# Fitting a nanobody to flavin reductase

How does one binder satisfy both oily and charged groups on the same small surface? This site on a Micromonospora flavin reductase combines leucines with histidine, aspartate, arginines and loop backbone. Covering the leucines is favorable, but polar groups that lose their water need new partners.

Target sequence: MSVPHTPLRPLWLCRSCAAPWPCAPARLRLLQEYADDRVTLLVHLGGMLHDAAGELHRLHPDDGPTPTQLFTRFLGWAMRSTHPDRVPYPKI

Starting nanobody: QLQLVESGGGLVQAGGSMRLSCAASRNIIYYIMGWHRQAPGKQRELVAKIVLEMTQYADSVKGRFTISRDNTKNTVYLQMNSLKVEDTAVYYCAADTAGGYTSYWGQGTQVTVSS

The two are predicted to dock like this:
Amino acid sequence: MSVPHTPLRPLWLCRSCAAPWPCAPARLRLLQEYADDRVTLLVHLGGMLHDAAGELHRLHPDDGPTPTQLFTRFLGWAMRSTHPDRVPYPKI
Amino acid sequence: QLQLVESGGGLVQAGGSMRLSCAASRNIIYYIMGWHRQAPGKQRELVAKIVLEMTQYADSVKGRFTISRDNTKNTVYLQMNSLKVEDTAVYYCAADTAGGYTSYWGQGTQVTVSS
């Protein structure tokens, strides 16, 4: 029914809610999709972090995110999460 | 530094229309551009934002306000129709980097809607 919560590249904003991807719904879907394989999820997100870092630096060379901000955004929630219903929701 | 300057505000009668402009000092194509407003004694609130072809509006302005931009002029517009007294506020242009890590703000333009 709704537009899927996938990244709009090169800005890495959610196509559905325009929040920084991965947005809260995307995080929940990813945790469910990879429920039995957290290592594969982290490898997947690490690849996306790599792509986002390059693209966001190109768009915003002087005022884009730091490596720590990107780690927190792409990996931090997936490394600390123990239950899908406890995924932090990003602000709009 | 990205600088933003709003213009086009003023006094208008209820039911009327007004167009605000926000001129940017450099290319804004990959910034999240937005209009916010702050009425006296109230918190600043998002009115509309645009990034590429995606737009979002506050429920209170849907169907009446339209955000648009002209990337060749580095300018963002807010077309305000069917204005109400409660639309009276200082309107601010904002630009955010993708992900919202850096924000730039204009100084604001007053919009006053009289009955």
């Amino acid at each position: 029914m709704s537009v899927p919560h996938t990244p709009l590249r090169p800005l890495w904003l959610c196509r559905s809610c325009a929040a920084p991807w991965p947005c809260a719904p995307a995080r929940l879907r990813l945790l469910q999709e990879y429920a039995d394989d957290r290592v594969t999820l982290l490898v997947h997100l690490g690849g996306m972090l790599h792509d986002a870092a390059g693209e966001l630096h190109r768009l915003h060379p002087d005022d884009g995110p730091t490596p720590t901000q990107l780690f927190t955004r792409f990996l931090g929630w997936a490394m600390r999460s123990t239950h899908p219903d406890r995924v932090p929701y990003p602000k709009i | 530094q990205l600088q933003l300057v709003e213009s086009g505000g003023g006094l208008v009668q209820a039911g009327g229309s007004m167009r605000l402009s926000c001129a940017a000092s450099r290319n804004i194509i990959y910034y999240i551009m937005g209009w916010h407003r702050q009425a006296p004694g109230k918190q600043r609130e998002l009115v509309a934002k645009i990034v590429l072809e995606m737009t979002q509006y506050a429920d209170s302005v849907k169907g009446r306000f339209t955000i648009s931009r002209d990337n060749t002029k580095n300018t963002v517009y807010l077309q305000m129709n069917s204005l109400k007294v409660e639309d009276t506020a200082v309107y601010y242009c904002a630009a955010d980097t993708a992900g919202g890590y850096t924000s730039y703000w204009g100084q604001g333009t007053q919009v006053t809607v009289s009955s």

All structures and outcomes here express how a predictive model sees the interface, and none comes from an experiment. Numbering is sequential along each chain, without an antibody scheme. Every mutation is in the binder, and each variant is built from and compared with the incumbent, the best design so far. Mutations carry forward only when the modelled interface improves.

## Y30->R and Y104->F

Q: In CDR1, Y30 lies against target L11 and L59, and its backbone hydrogen-bonds to target H60. In CDR3, Y104 hydrogen-bonds to target D63. What do arginine and phenylalanine do here?

A: The modelled interface deteriorates, and the binder cannot be placed reliably. Losing either the ring at 30 or the hydroxyl at 104 could be responsible.

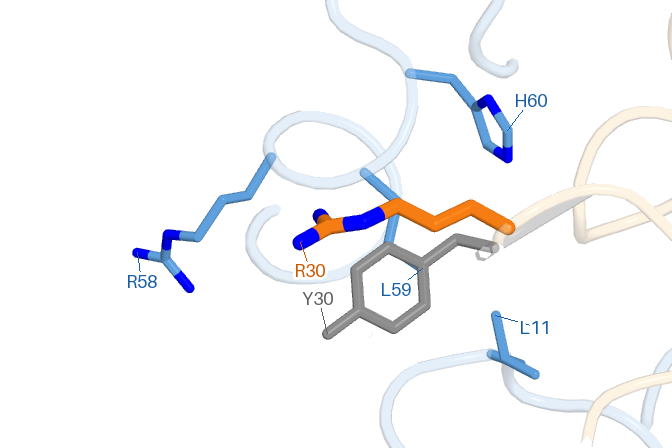
Y30->R, with the old side chain gray, the new one orange, and target L11, L59 and H60 blue. Each close-up shows one of several predicted models, with close polar atoms joined by dashes; some don't hold up in repeat predictions, and the text doesn't count them.

## G99->H and T102->N

Q: In CDR3, G99 grazes target L13, P20 and R73, while T102 touches target D63 and hydrogen-bonds to its backbone. How do histidine and asparagine compare?

A: There is little net change. H99 reaches target P65, but N102 has no lasting partner, and binder A98 and Y101 lose contacts. Gains and losses may cancel.

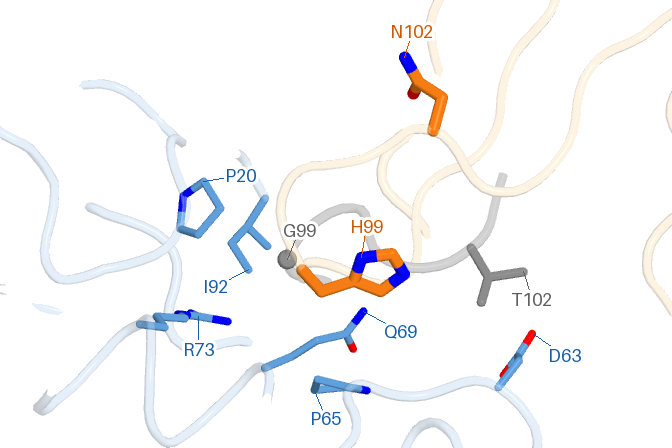
G99->H and T102->N with target P20, D63, P65 and R73.

## V51->F

Q: V51 in CDR2 rests on target L13. What happens with phenylalanine?

A: The modelled interface deteriorates. No dependable binding arrangement emerges, so crowding by the larger ring is only a guess.

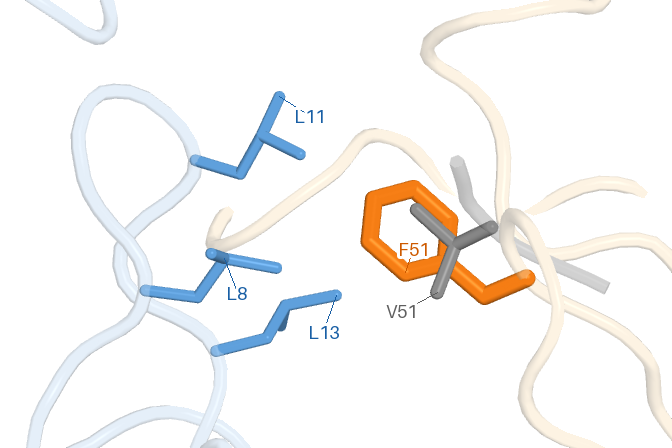
V51->F with target L8, L11 and L13.

## Y31->R and M54->F

Q: Y31 in CDR1 leans on target H60 and hydrogen-bonds to target D63, while M54 in CDR2 touches target R15. What follows from arginine and phenylalanine?

A: The modelled interface holds about level. R31 forms a salt bridge with D63, and F54 covers target R15 and A18. Binder R26 loses its own bridge to D63 and binder Y30 its bond to H60, perhaps offsetting the gains.

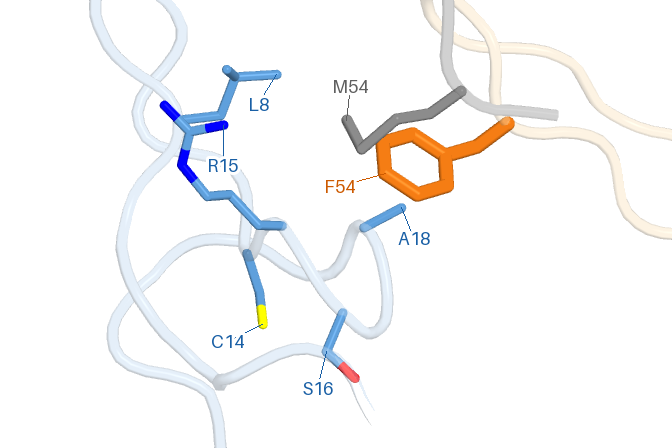
M54->F with target R15 and A18.

## L52->T and T102->V

Q: L52 in CDR2 contacts target L11, and T102 hydrogen-bonds to the backbone of target D63. What if the first gains a hydroxyl and the second loses one?

A: The modelled interface improves, making this variant the incumbent. T52 only brushes target L8 and L11, and V102 has no stable contact. Binder K49 now touches target A18 and bonds to its backbone, and binder M54 reaches target L13, though binder A98 and Y101 lose contacts. The loops may settle differently, but neither mutation can be credited alone.

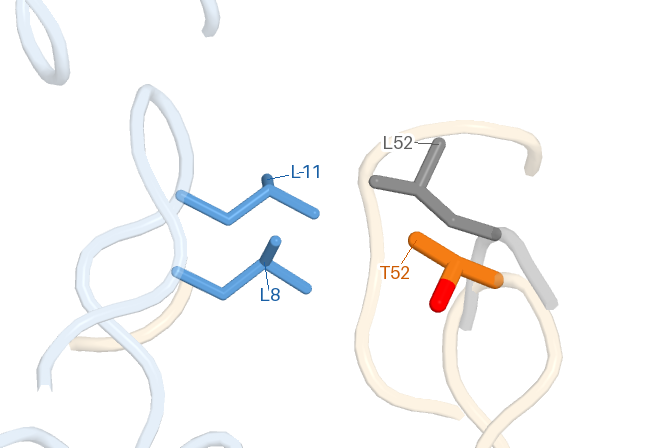
L52->T with target L8 and L11.

## I32->V

Q: I32 in CDR1 sits against target L13. What does removing one carbon do?

A: It improves the modelled interface, and V32 joins the incumbent. Valine only skims L13, which gains binder A98 as a partner and loses binder M54. The shorter side chain may let CDR3 approach.

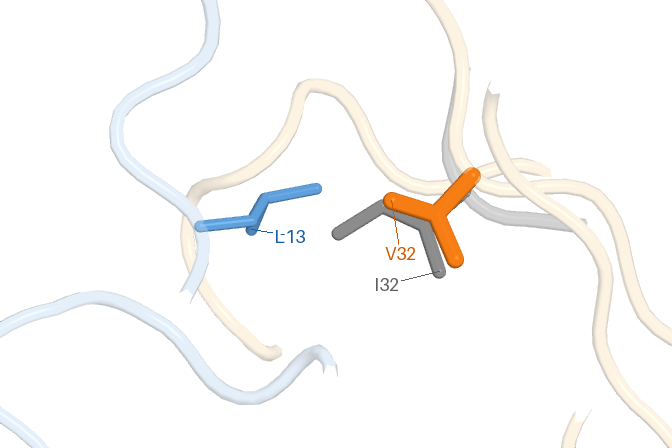
I32->V with target L13.

## A98->I

Q: A98 in CDR3 touches target L11 and L13, and its backbone hydrogen-bonds to target R73. How does isoleucine fare?

A: The modelled interface deteriorates sharply. I98 keeps only L13, and binder T97 loses its bond to the backbone of target D63. Despite new contacts elsewhere, the added bulk probably displaces the loop.

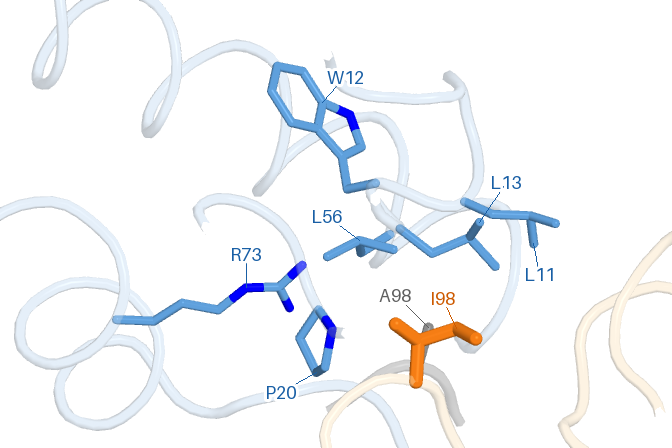
A98->I with target L11, L13 and R73.

## V51->I and Y101->A

Q: V51 contacts target L13, while Y101 in CDR3 touches and hydrogen-bonds to target Q69. What comes of enlarging one and truncating the other?

A: A large deterioration of the modelled interface follows. I51 reaches target L11 as well as L13, and binder Q56 bonds to the backbone of target C17, but A101 loses Q69. Crowding at 51 or truncation at 101 could explain it.

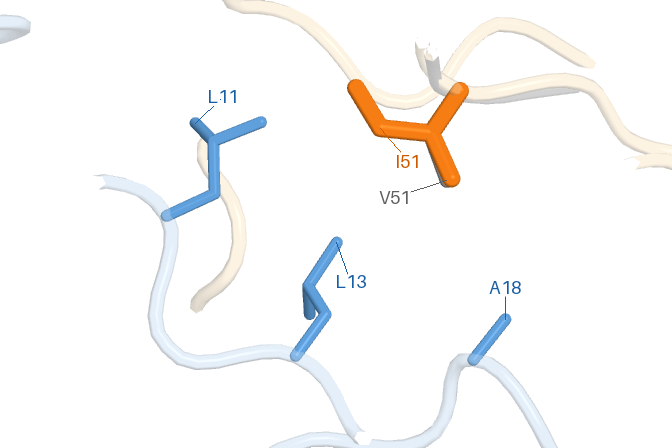
V51->I with target L11, L13 and A18.

## T97->H and S103->Y

Q: In CDR3, T97 lies against target H60 and D63 and hydrogen-bonds to the latter's backbone, while S103 grazes D63. What do two aromatic rings bring?

A: The modelled interface deteriorates greatly. H97 retains those contacts and adds target G64 and P65, while Y103 stays marginal. The contacts do not explain the decline.

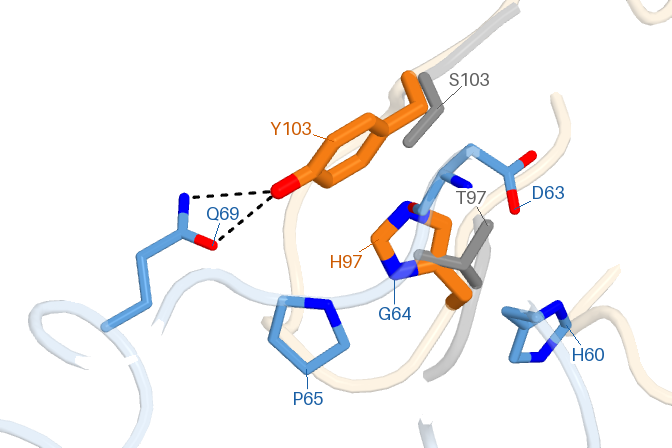
T97->H and S103->Y with target H60, D63, G64 and P65.

## Y101->T

Q: Y101 rests on target Q69 and hydrogen-bonds to it. What if threonine takes its place?

A: The modelled interface is essentially as good, although T101 has no persistent contact. The Q69 interaction seems dispensable, which casts suspicion on V51->I in the earlier pair without clearing alanine.

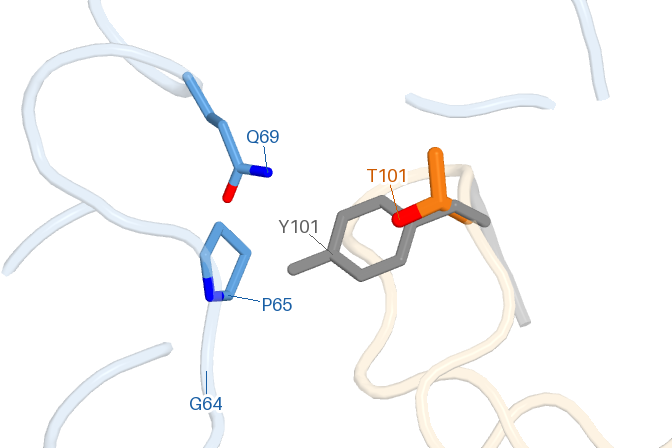
Y101->T with target G64, P65 and Q69.

## A98->S

Q: A98 meets target L11 and L13, with a backbone bond to target R73. What does adding a hydroxyl do?

A: The modelled interface improves, and S98 enters the incumbent. Serine hydrogen-bonds to the backbone of L11 while keeping L13 and R73, and binder Y30 gains contact with L11. It appears small enough to fit while satisfying a polar backbone group among the leucines.

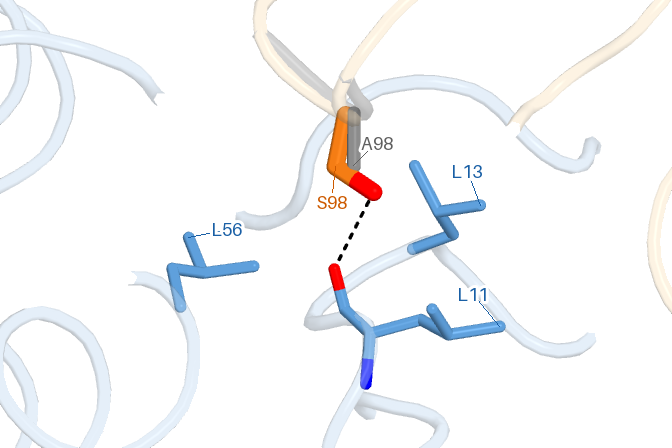
A98->S with target L11, L13 and L56.

## T97->L

Q: T97 touches target H60 and D63 and bonds to the D63 backbone. How does leucine compare?

A: With leucine, the modelled interface deteriorates severely. L97 touches both residues, but its side chain cannot hydrogen-bond, and binder S98, Y101 and Y104 lose contacts. Since the histidine variant keeps the bond and also fares badly, threonine's compactness may matter alongside its hydroxyl.

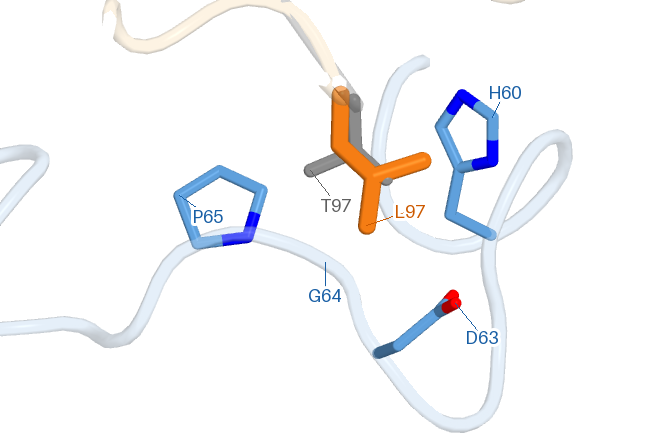
T97->L with target H60, D63, G64 and P65.

## Y31->R

Q: Y31 contacts target H60 and hydrogen-bonds to target D63. What does arginine do on its own?

A: The modelled interface deteriorates steeply. R31 makes a salt bridge with D63 but gives up H60, suggesting that a charge pair cannot replace the ring's packing. The earlier level result may reflect compensation by M54->F or the different incumbent.

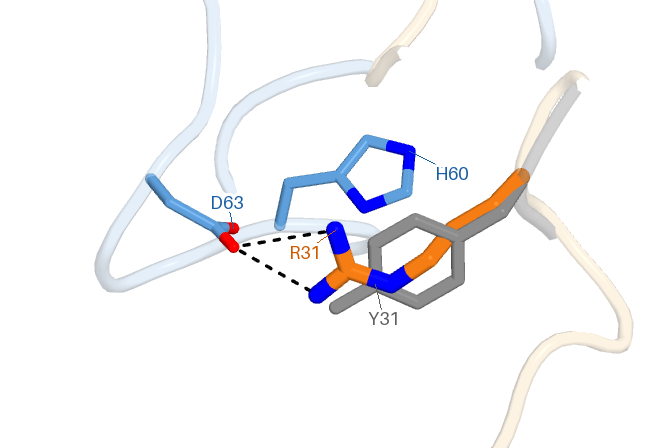
Y31->R with target H60 and D63.

## G99->I

Q: G99 now lightly brushes target P20, P65 and R73. What happens with isoleucine?

A: This variant's modelled interface deteriorates. I99 settles against P65, while binder Y101 loses its packing with target Q69. A side chain branched next to the backbone may restrict the loop's shape.

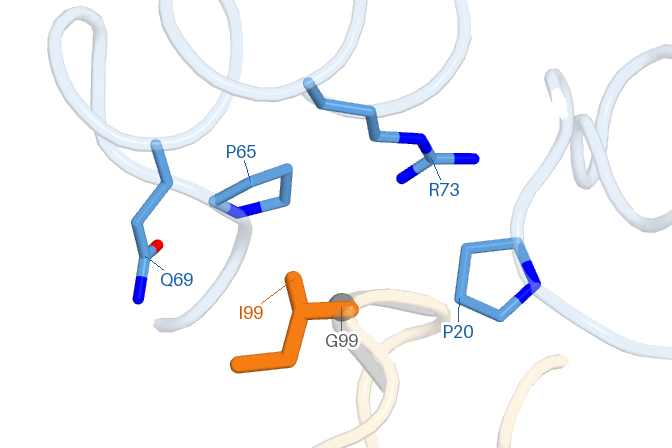
G99->I with target P20, P65, Q69 and R73.

## S98->T

Q: S98 bonds to the backbone of target L11, touches target L13 and bonds through its own backbone to target R73. What does an extra methyl group do?

A: The modelled interface deteriorates by a wide margin. T98 preserves these interactions and adds packing against L11, so the contacts offer no explanation. Together with the isoleucine result, this suggests little tolerance for bulk or branching.

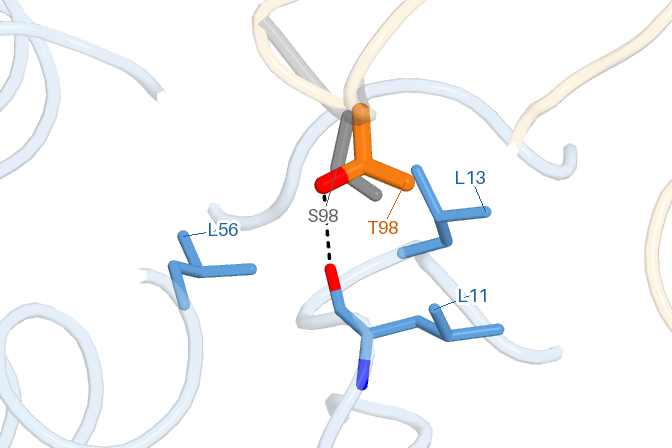
S98->T with target L11, L13 and L56.

## G99->R and S103->T

Q: G99 skims target P20, P65 and R73, and S103 scarcely meets target D63. How do arginine and threonine fare?

A: The modelled interface stays comparable. R99 lies along target G64 and P65, but binder Y31 loses its bond to D63, and binder V32 and S98 slip from target L13. Like histidine, arginine lacks isoleucine's early branch, which may make it tolerable.

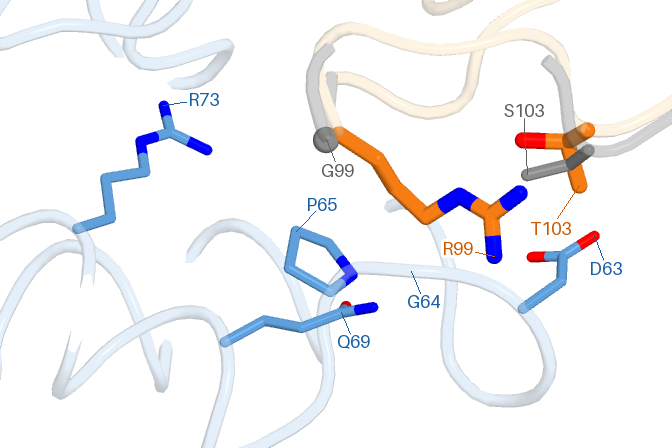
G99->R and S103->T with target D63, G64 and P65.

## Y30->R and G100->M

Q: Y30 covers target L11 and L59, with a backbone bond to target H60, while G100 in CDR3 grazes target P20. What do arginine and methionine change?

A: The modelled interface deteriorates heavily. R30 keeps L59 and H60 but loses L11, and binder S98 loses target L13. M100 reaches target P20 and R73, and binder K49 and M54 also gain contacts. Both variants containing R30 fall behind, hinting that the leucines prefer a ring to a charge, though neither isolates that mutation.

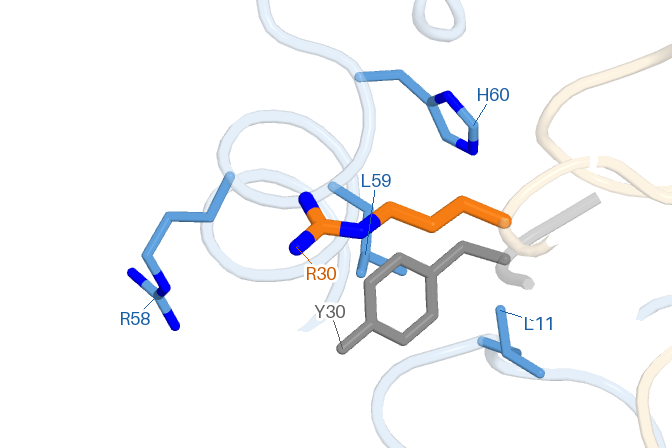
Y30->R with target L11, L59 and H60.

## The final design and what this target wants

The best design carries I32->V, L52->T, A98->S and T102->V. Its interface is confidently predicted and greatly improved over the start.

Final sequence: QLQLVESGGGLVQAGGSMRLSCAASRNIIYYVMGWHRQAPGKQRELVAKIVTEMTQYADSVKGRFTISRDNTKNTVYLQMNSLKVEDTAVYYCAADTSGGYVSYWGQGTQVTVSS

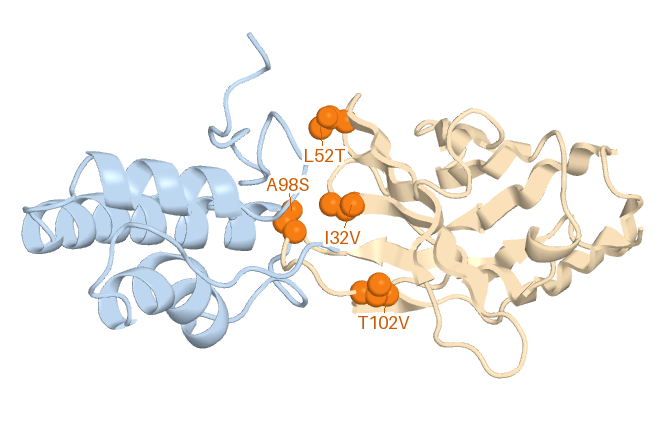
The final complex, with the target pale blue, the binder pale orange and side chains that differ from the start as orange spheres.

Around target L11 and L13, the predictions favor compact side chains: valines at binder 32 and 51, and serine at 98 to reach the target backbone, with the ring of binder Y30 spanning target L11 and L59. Around target H60 and D63, they favor tyrosine at binder 31 and threonine at 97, each combining packing with a hydrogen bond, while binder R26 and Y104 also engage D63. Binder M54 and Q56 cover target R15, C17 and A18. Binder T52 and V102 are supported only as a pair, and Y101 appears replaceable by threonine.

The predictions disfavor larger residues at binder 51 and 97, branching at 98, isoleucine at 99, arginine alone at 31 and probably arginine at 30. On this surface they tend to reward a close fit and well-placed hydroxyls over extra bulk, even when that bulk adds contacts.